The target is a ubiquitin carboxyl-terminal hydrolase from the fungal family Aspergillaceae. The site is a stretch of loops and strands with neighbouring helices, mixing acidic side chains, serines and a tryptophan. The binder is an 89-residue helical minibinder.

Target sequence: MEYEKHFIPLESDPQVFTSLMHNMGAPKYFKFIDIWSLEPDQLDNIRFGIQNPVEALILILPDCPAYAEKIEHGISKESILWLKQTINNACGLYAILHCVCNTLGTEEIEPGSFIDCLVKKTAADRTHYLQNSAELDTIYRNAALSGSSEPPAPESEVEHHYICLVRRSGCLYELDGDRAGPIYRCTVEDDEDTLSEKGCNILKMYMNSCPEGSFSMLALVNSS

Starting binder: GRIAELVEEFMREFLTEEVLEAINRSPEARSAFVRDAVDYVIELRERGELSSDGRKAMRIVFQYFDFQLARGELFSRESLREFLRRRAR

All structures and outcomes here come from computation, not experiment. Each step makes replacements in the incumbent, the best binder so far. Replaced residues are always the binder's, and the partners they touch are the target's.

The first step is F83Y, in helix 5, where the phenylalanine grazes P211. Next to the incumbent, the variant is predicted to bind about equally well, so F83 stays. The tyrosine hydrogen-bonds to the P211 backbone and leans on E212, but an exposed hydrogen bond may merely replace one made with water.

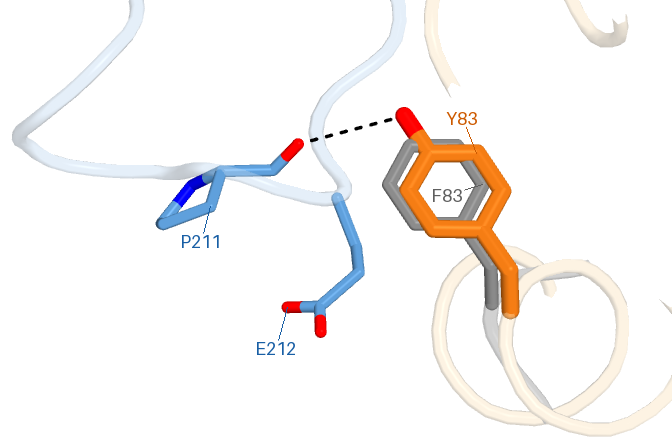
F83Y beside target P211 and E212, with the old side chain gray, the new one orange and target residues blue. Only one of the repeated predictions is pictured each time, with dashes for its possible hydrogen bonds; some don't hold up in repeat predictions, and the text doesn't count them.

The next step combines V38M, L50Q and F67P. V38 in helix 3 and L50 in the following loop both rest against W36, while F67 in helix 4 meets P211. The variant is expected to bind far worse, and no reliable bound arrangement emerges. Proline may disrupt the helix, and glutamine makes a greasy contact polar, but the effects cannot be separated.

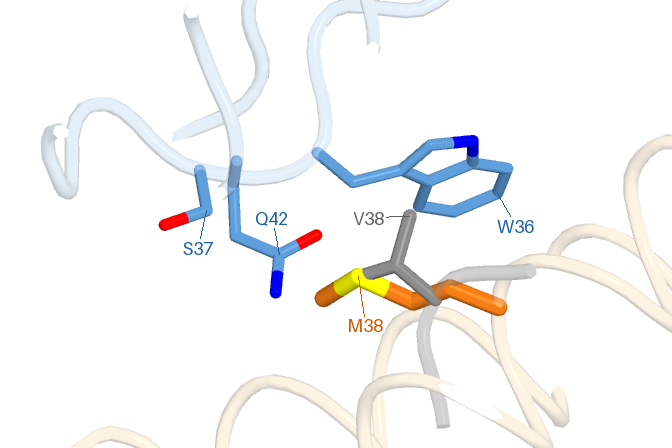
V38M near target W36, S37 and Q42.

R45K replaces a helix 3 arginine that forms a salt bridge with D13. Should it be adopted, the target would be held about as tightly in the model, so the incumbent stands. Lysine pairs with D34 instead, apparently trading one acidic partner for another.

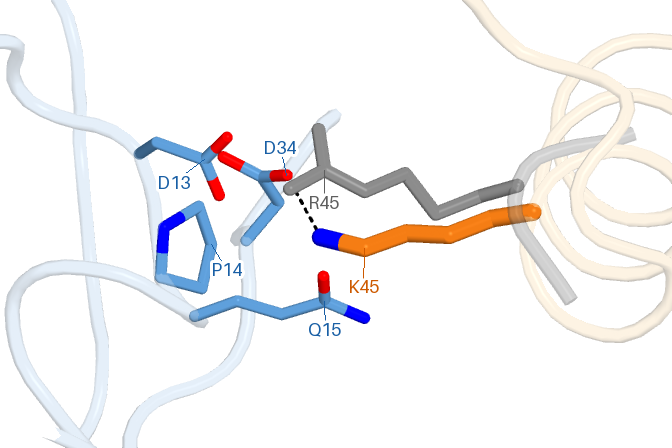
R45K among target D13, P14, Q15 and D34.

S31I, V38S and F62W come together. S31 hydrogen-bonds to D41, and V38 and F62 both touch W36. Against the incumbent, predicted binding is far worse, with no trustworthy placement. A small polar residue and a bulkier ring may both fit poorly around the target's tryptophan.

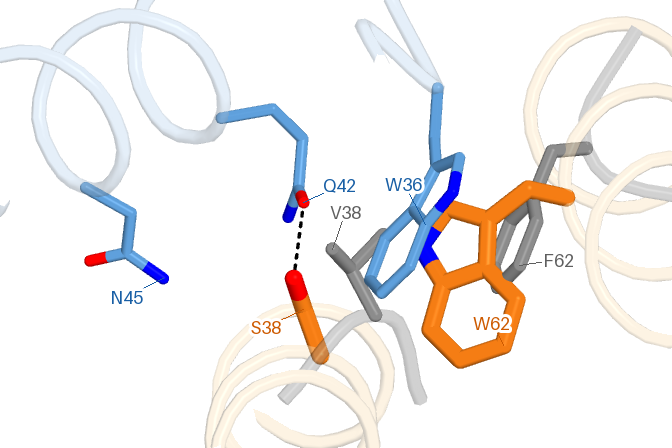
V38S and F62W with target W36, Q42 and N45.

V38F changes that same neighbour of W36, paired with R87K in helix 5, where arginine lies along E212 and S214 and hydrogen-bonds to S214 and the G213 backbone. The variant is expected to bind far worse. F38 reaches I46 as well as W36, while K87 keeps the G213 bond but loses E212 and the S214 bond. Crowding by the ring or lysine's poorer hydrogen bonding could be responsible.

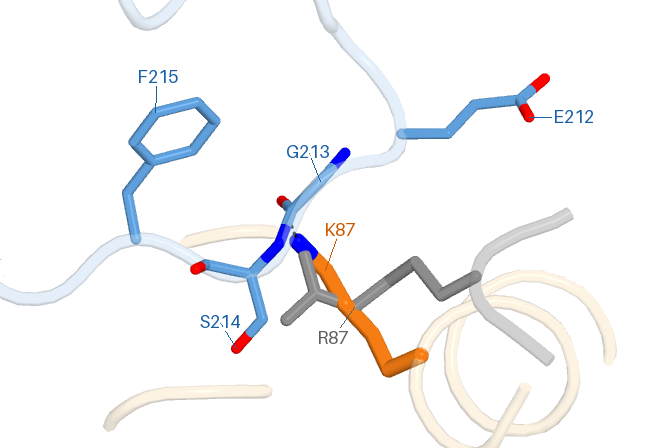
R87K beside target E212, G213, S214 and F215.

Next are R35M, Q63N and R87I. R35 touches N45, Q63 in helix 4 lies against F215 and bonds to its backbone, and R87 holds the loop around G213. With these adopted, the modelled hold would be weaker. M35 shifts to E39 and Q42, N63 bonds to S214 and the F215 backbone, and I87 finds no lasting partner. Binder D66 also loses S37. Giving up arginine's loop contacts is one plausible cost.

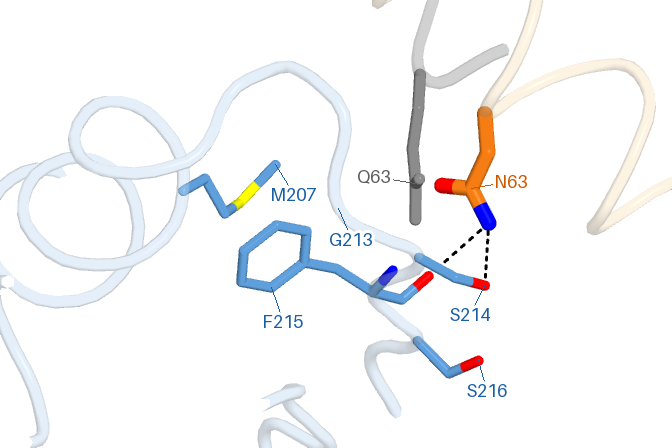
Q63N with target M207, G213, S214, F215 and S216.

R45V, S52E and R86N alter the salt bridge to D13, hydrogen bonds to E11 and S148, and a salt bridge to E212, respectively. Compared with the incumbent, predicted binding is worse. V45 only brushes W36, N86 hydrogen-bonds to E212, and E52 puts a negative charge beside E11. Losing positive charges while adding a negative one likely suits this acidic surface poorly.

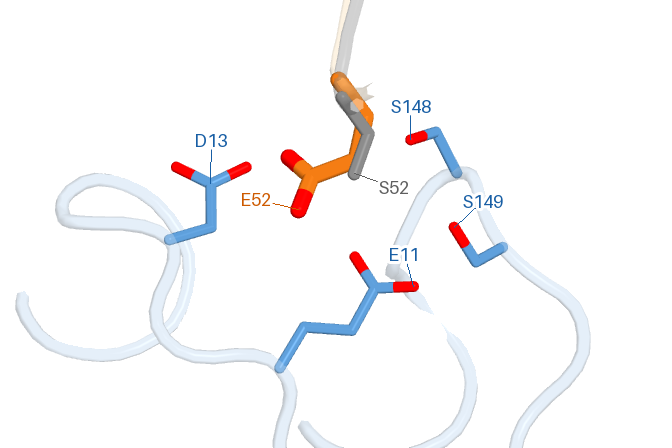
S52E near target E11, D13, S148 and S149.

R35Q comes with D66F. R35 touches N45, and D66 hydrogen-bonds to S37 while sitting close to the like-charged E39. The variant is expected to bind far worse. Q35 makes only glancing contacts, and F66 touches S37 without bonding to it. That polar bond may matter more than relieving the repulsion, though D66F is not tested alone.

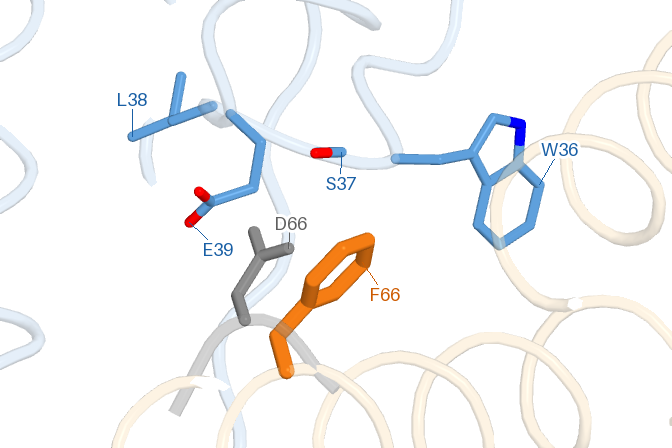
D66F beside target W36, S37, L38 and E39.

S31R and F67Y replace the serine bonded to D41 and the ring against P211. Adopting them is predicted to hold the target more tightly, and this variant becomes the incumbent. R31 forms a salt bridge with E39, Y67 stays against P211, and binder R35 trades N45 for a salt bridge with D41. Better charge matching is a reasonable explanation, although the tyrosine may contribute.

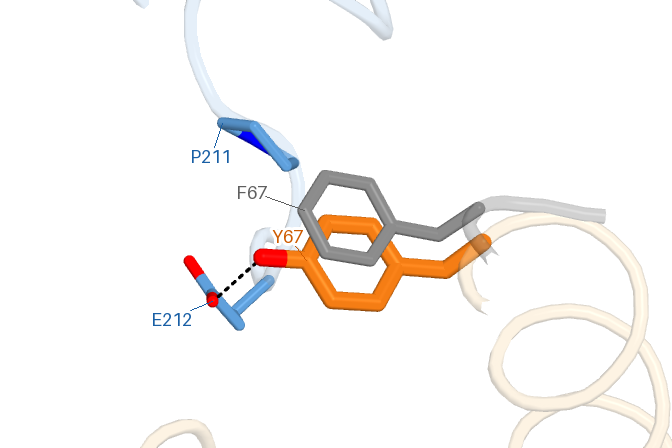
F67Y with target P211 and E212.

L50I and R55Q follow. L50 touches W36, while R55 in helix 4 pairs with D34, bonds to the S12 backbone and lies against P14 and W36. Next to the new incumbent, modelled binding is far worse. I50 has no consistent contact, and Q55 retains only W36. Glutamine lacks arginine's reach and charge, which may explain much of the loss.

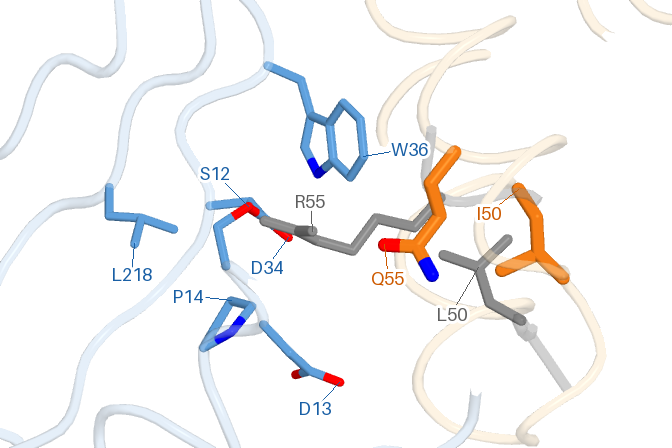
R55Q and L50I among target S12, D13, P14, D34, W36 and L218.

R45Q is tried alone. In the incumbent, this arginine pairs with D13 and D34 and touches P14. The variant is expected to bind better and takes over as incumbent. Q45 hydrogen-bonds to D34 and W36 and rests against the tryptophan, while binder R59 gains a salt bridge with D34. An amide can both donate and accept hydrogen bonds, and it seems to engage W36 in a way the arginine, lysine and valine do not.

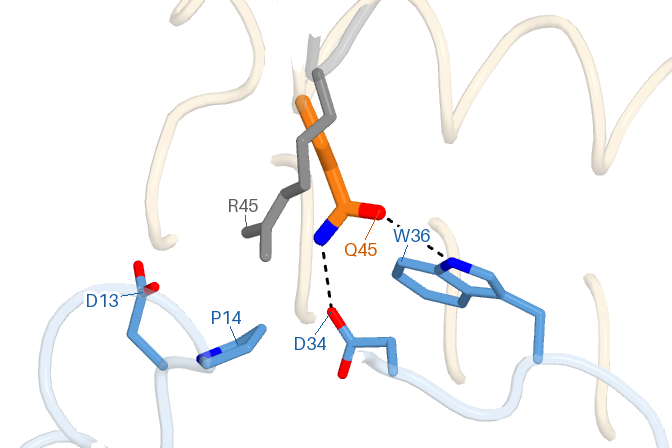
R45Q with target D13, P14, D34 and W36.

D53E changes a helix 4 residue with no regular partner, alongside Q63N at the F215 contact. Should both be adopted, the predicted hold would weaken. E53 remains unengaged, and N63 keeps the backbone bond but no longer nestles against F215. Binder L50 loses W36 and binder D66 loses S37, hinting that the shorter amide shifts how the binder sits.

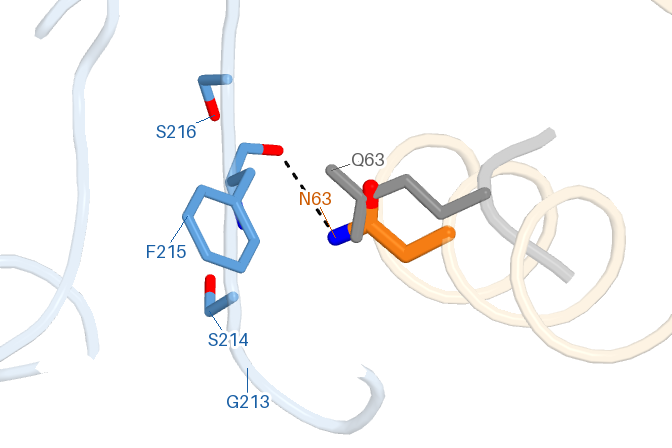
Q63N beside target G213, S214, F215 and S216.

Another step pairs Q63N, again at F215, with L44A, at a helix 3 position with no persistent target contact. Relative to the incumbent, computed binding is worse. A44 stays out of contact, N63 keeps only its backbone bond, and the same L50 and D66 contacts disappear. The repetition casts suspicion on asparagine.

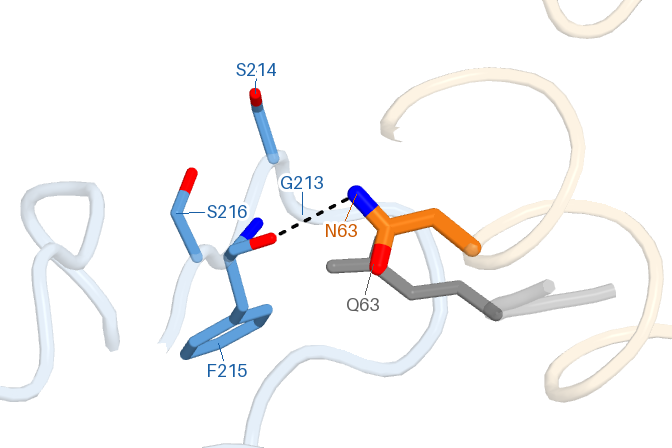
Q63N near target G213, S214, F215 and S216.

D53E and Q63N return with R86K. D53 has no partner, Q63 meets F215, and R86 pairs with E212. The variant is expected to bind worse. E53 skims S149, N63 bonds to the F215 backbone, and K86 hardly reaches E212. Every variant carrying N63 has fallen behind, suggesting that glutamine's extra length matters, though the replacement is never isolated.

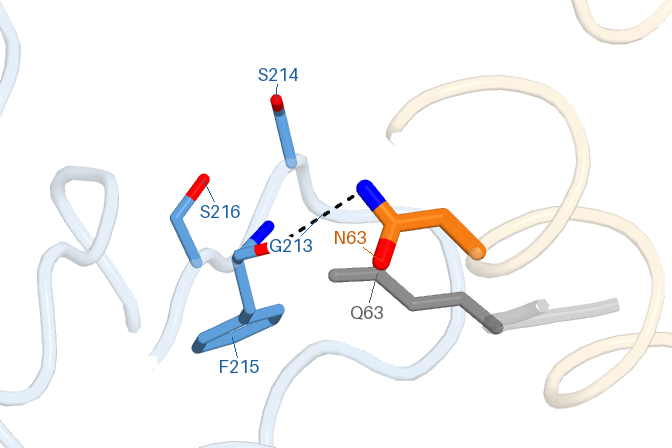
Q63N with the target stretch from G213 to S216.

F65L, Y67L and R86K come next. F65 has no stable target contact, Y67 lies against P211, and R86 pairs with E212. With these adopted, the modelled hold is tighter, and all three enter the incumbent. L65 remains out of contact, L67 keeps P211, and K86 touches E212 without the salt bridge. Binder Q63 leaves F215 to bond with the backbones of P211 and G213. The smaller side chains may let helix 4 settle differently, but the contacts do not single out a cause.

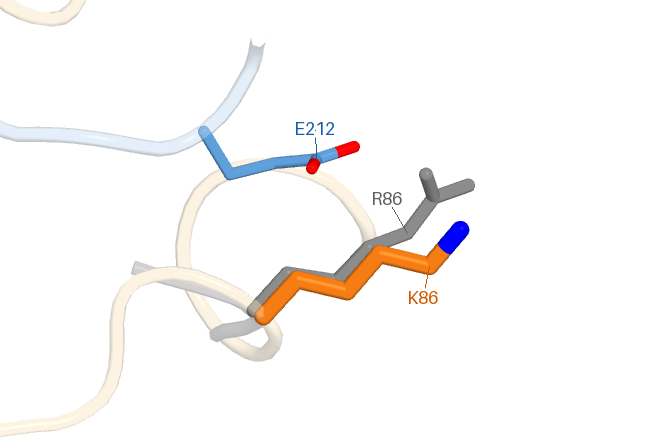
R86K beside target E212.

R35H replaces an arginine that now only grazes D41, Q42 and N45. Next to the incumbent, predicted binding is about equal, and R35 stays. Histidine hydrogen-bonds to N45, apparently adding little at a lightly engaged position.

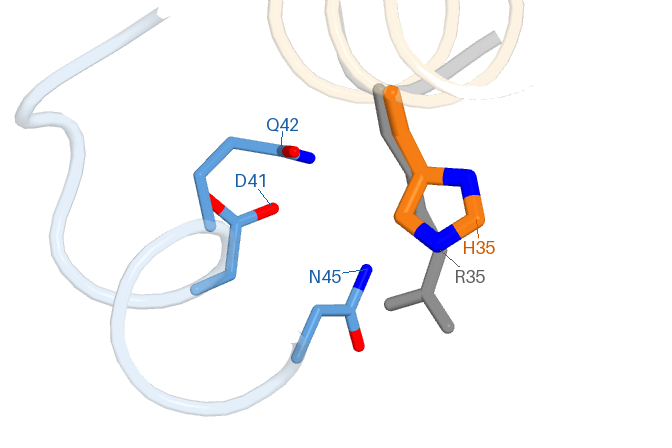
R35H near target D41, Q42 and N45.

F62E and Q63F change the ring against W36 and the amide bonded to the P211 and G213 backbones. The variant is expected to bind far worse, and its placement is uncertain. Putting a charge against tryptophan and removing a hydrogen-bond donor from the loop could each hurt.

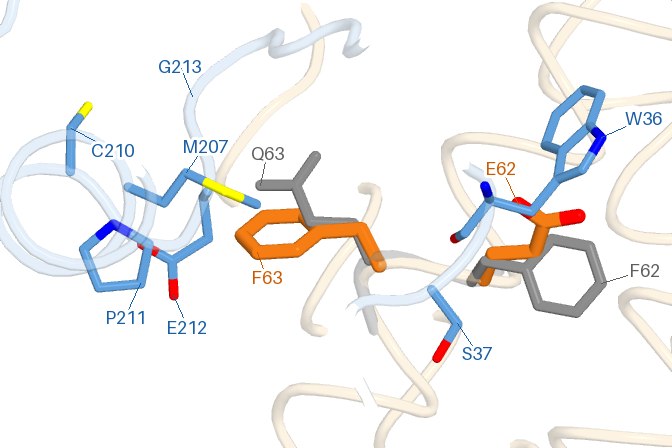
Q63F and F62E, laid onto the earlier design's pose, with target W36, S37, M207 and C210 through G213.

V38F and Q63Y replace the valine touching W36 and Q42 and that same backbone-binding glutamine. Adopting them would leave the predicted hold far weaker. F38 adds I46, and Y63 meets M207, P211 and F215 while bonding to the P211 backbone. However, binder D66 loses contacts with S37 and L38, and binder L69 loses E39. The larger rings may push the helices out of their snug fit.

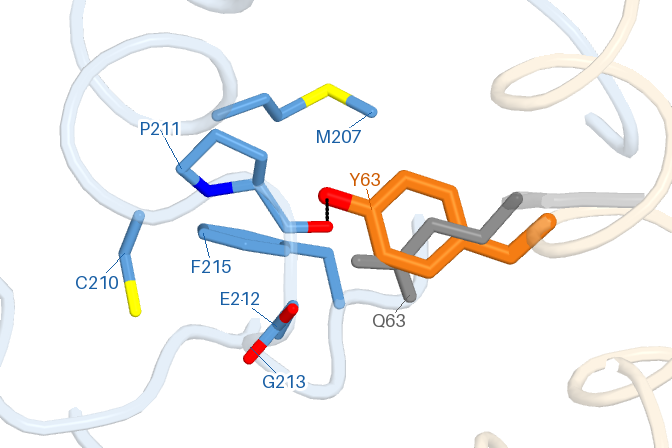
Q63Y among target M207, C210, P211, E212, G213 and F215.

The best design carries S31R, R45Q, F65L, F67L and R86K. It is predicted to bind far better than the start, with a confidently modelled interface.

Final binder: GRIAELVEEFMREFLTEEVLEAINRSPEARRAFVRDAVDYVIELQERGELSSDGRKAMRIVFQYLDLQLARGELFSRESLREFLRKRAR

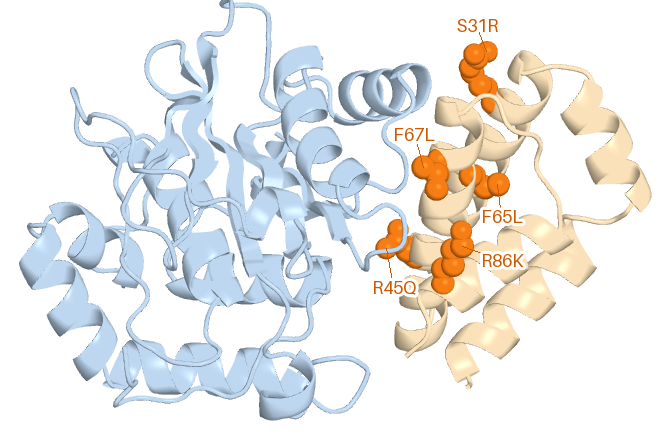
The final complex, with the target pale blue, the binder pale orange and side chains that differ from the start as orange spheres.

For this target, the predictions favor a close hydrophobic fit around W36, supplied by binder V38, V41, I42, L50, M58 and F62. Glutamine at binder position 45, the one improvement isolated by a single replacement, links W36 and D34. The best design meets target acids with binder arginines, R55 and R59 at D34 and R31 at E39, and keeps the binder's small polar S52 by E11 and D66 by S37. At the target's P211 to S214 loop, the models favor binder Q63 and R87 for backbone hydrogen bonds and a hydrophobic residue such as leucine at 67. Binder positions 35 and 83 tolerate some variation.

The predictions argue against resizing binder position 38, making W36's hydrophobic neighbours polar, shortening or enlarging Q63, giving up R55 or D66, placing an acid beside target E11, or putting proline in helix 4. These warnings come from combined replacements, so each is an inference.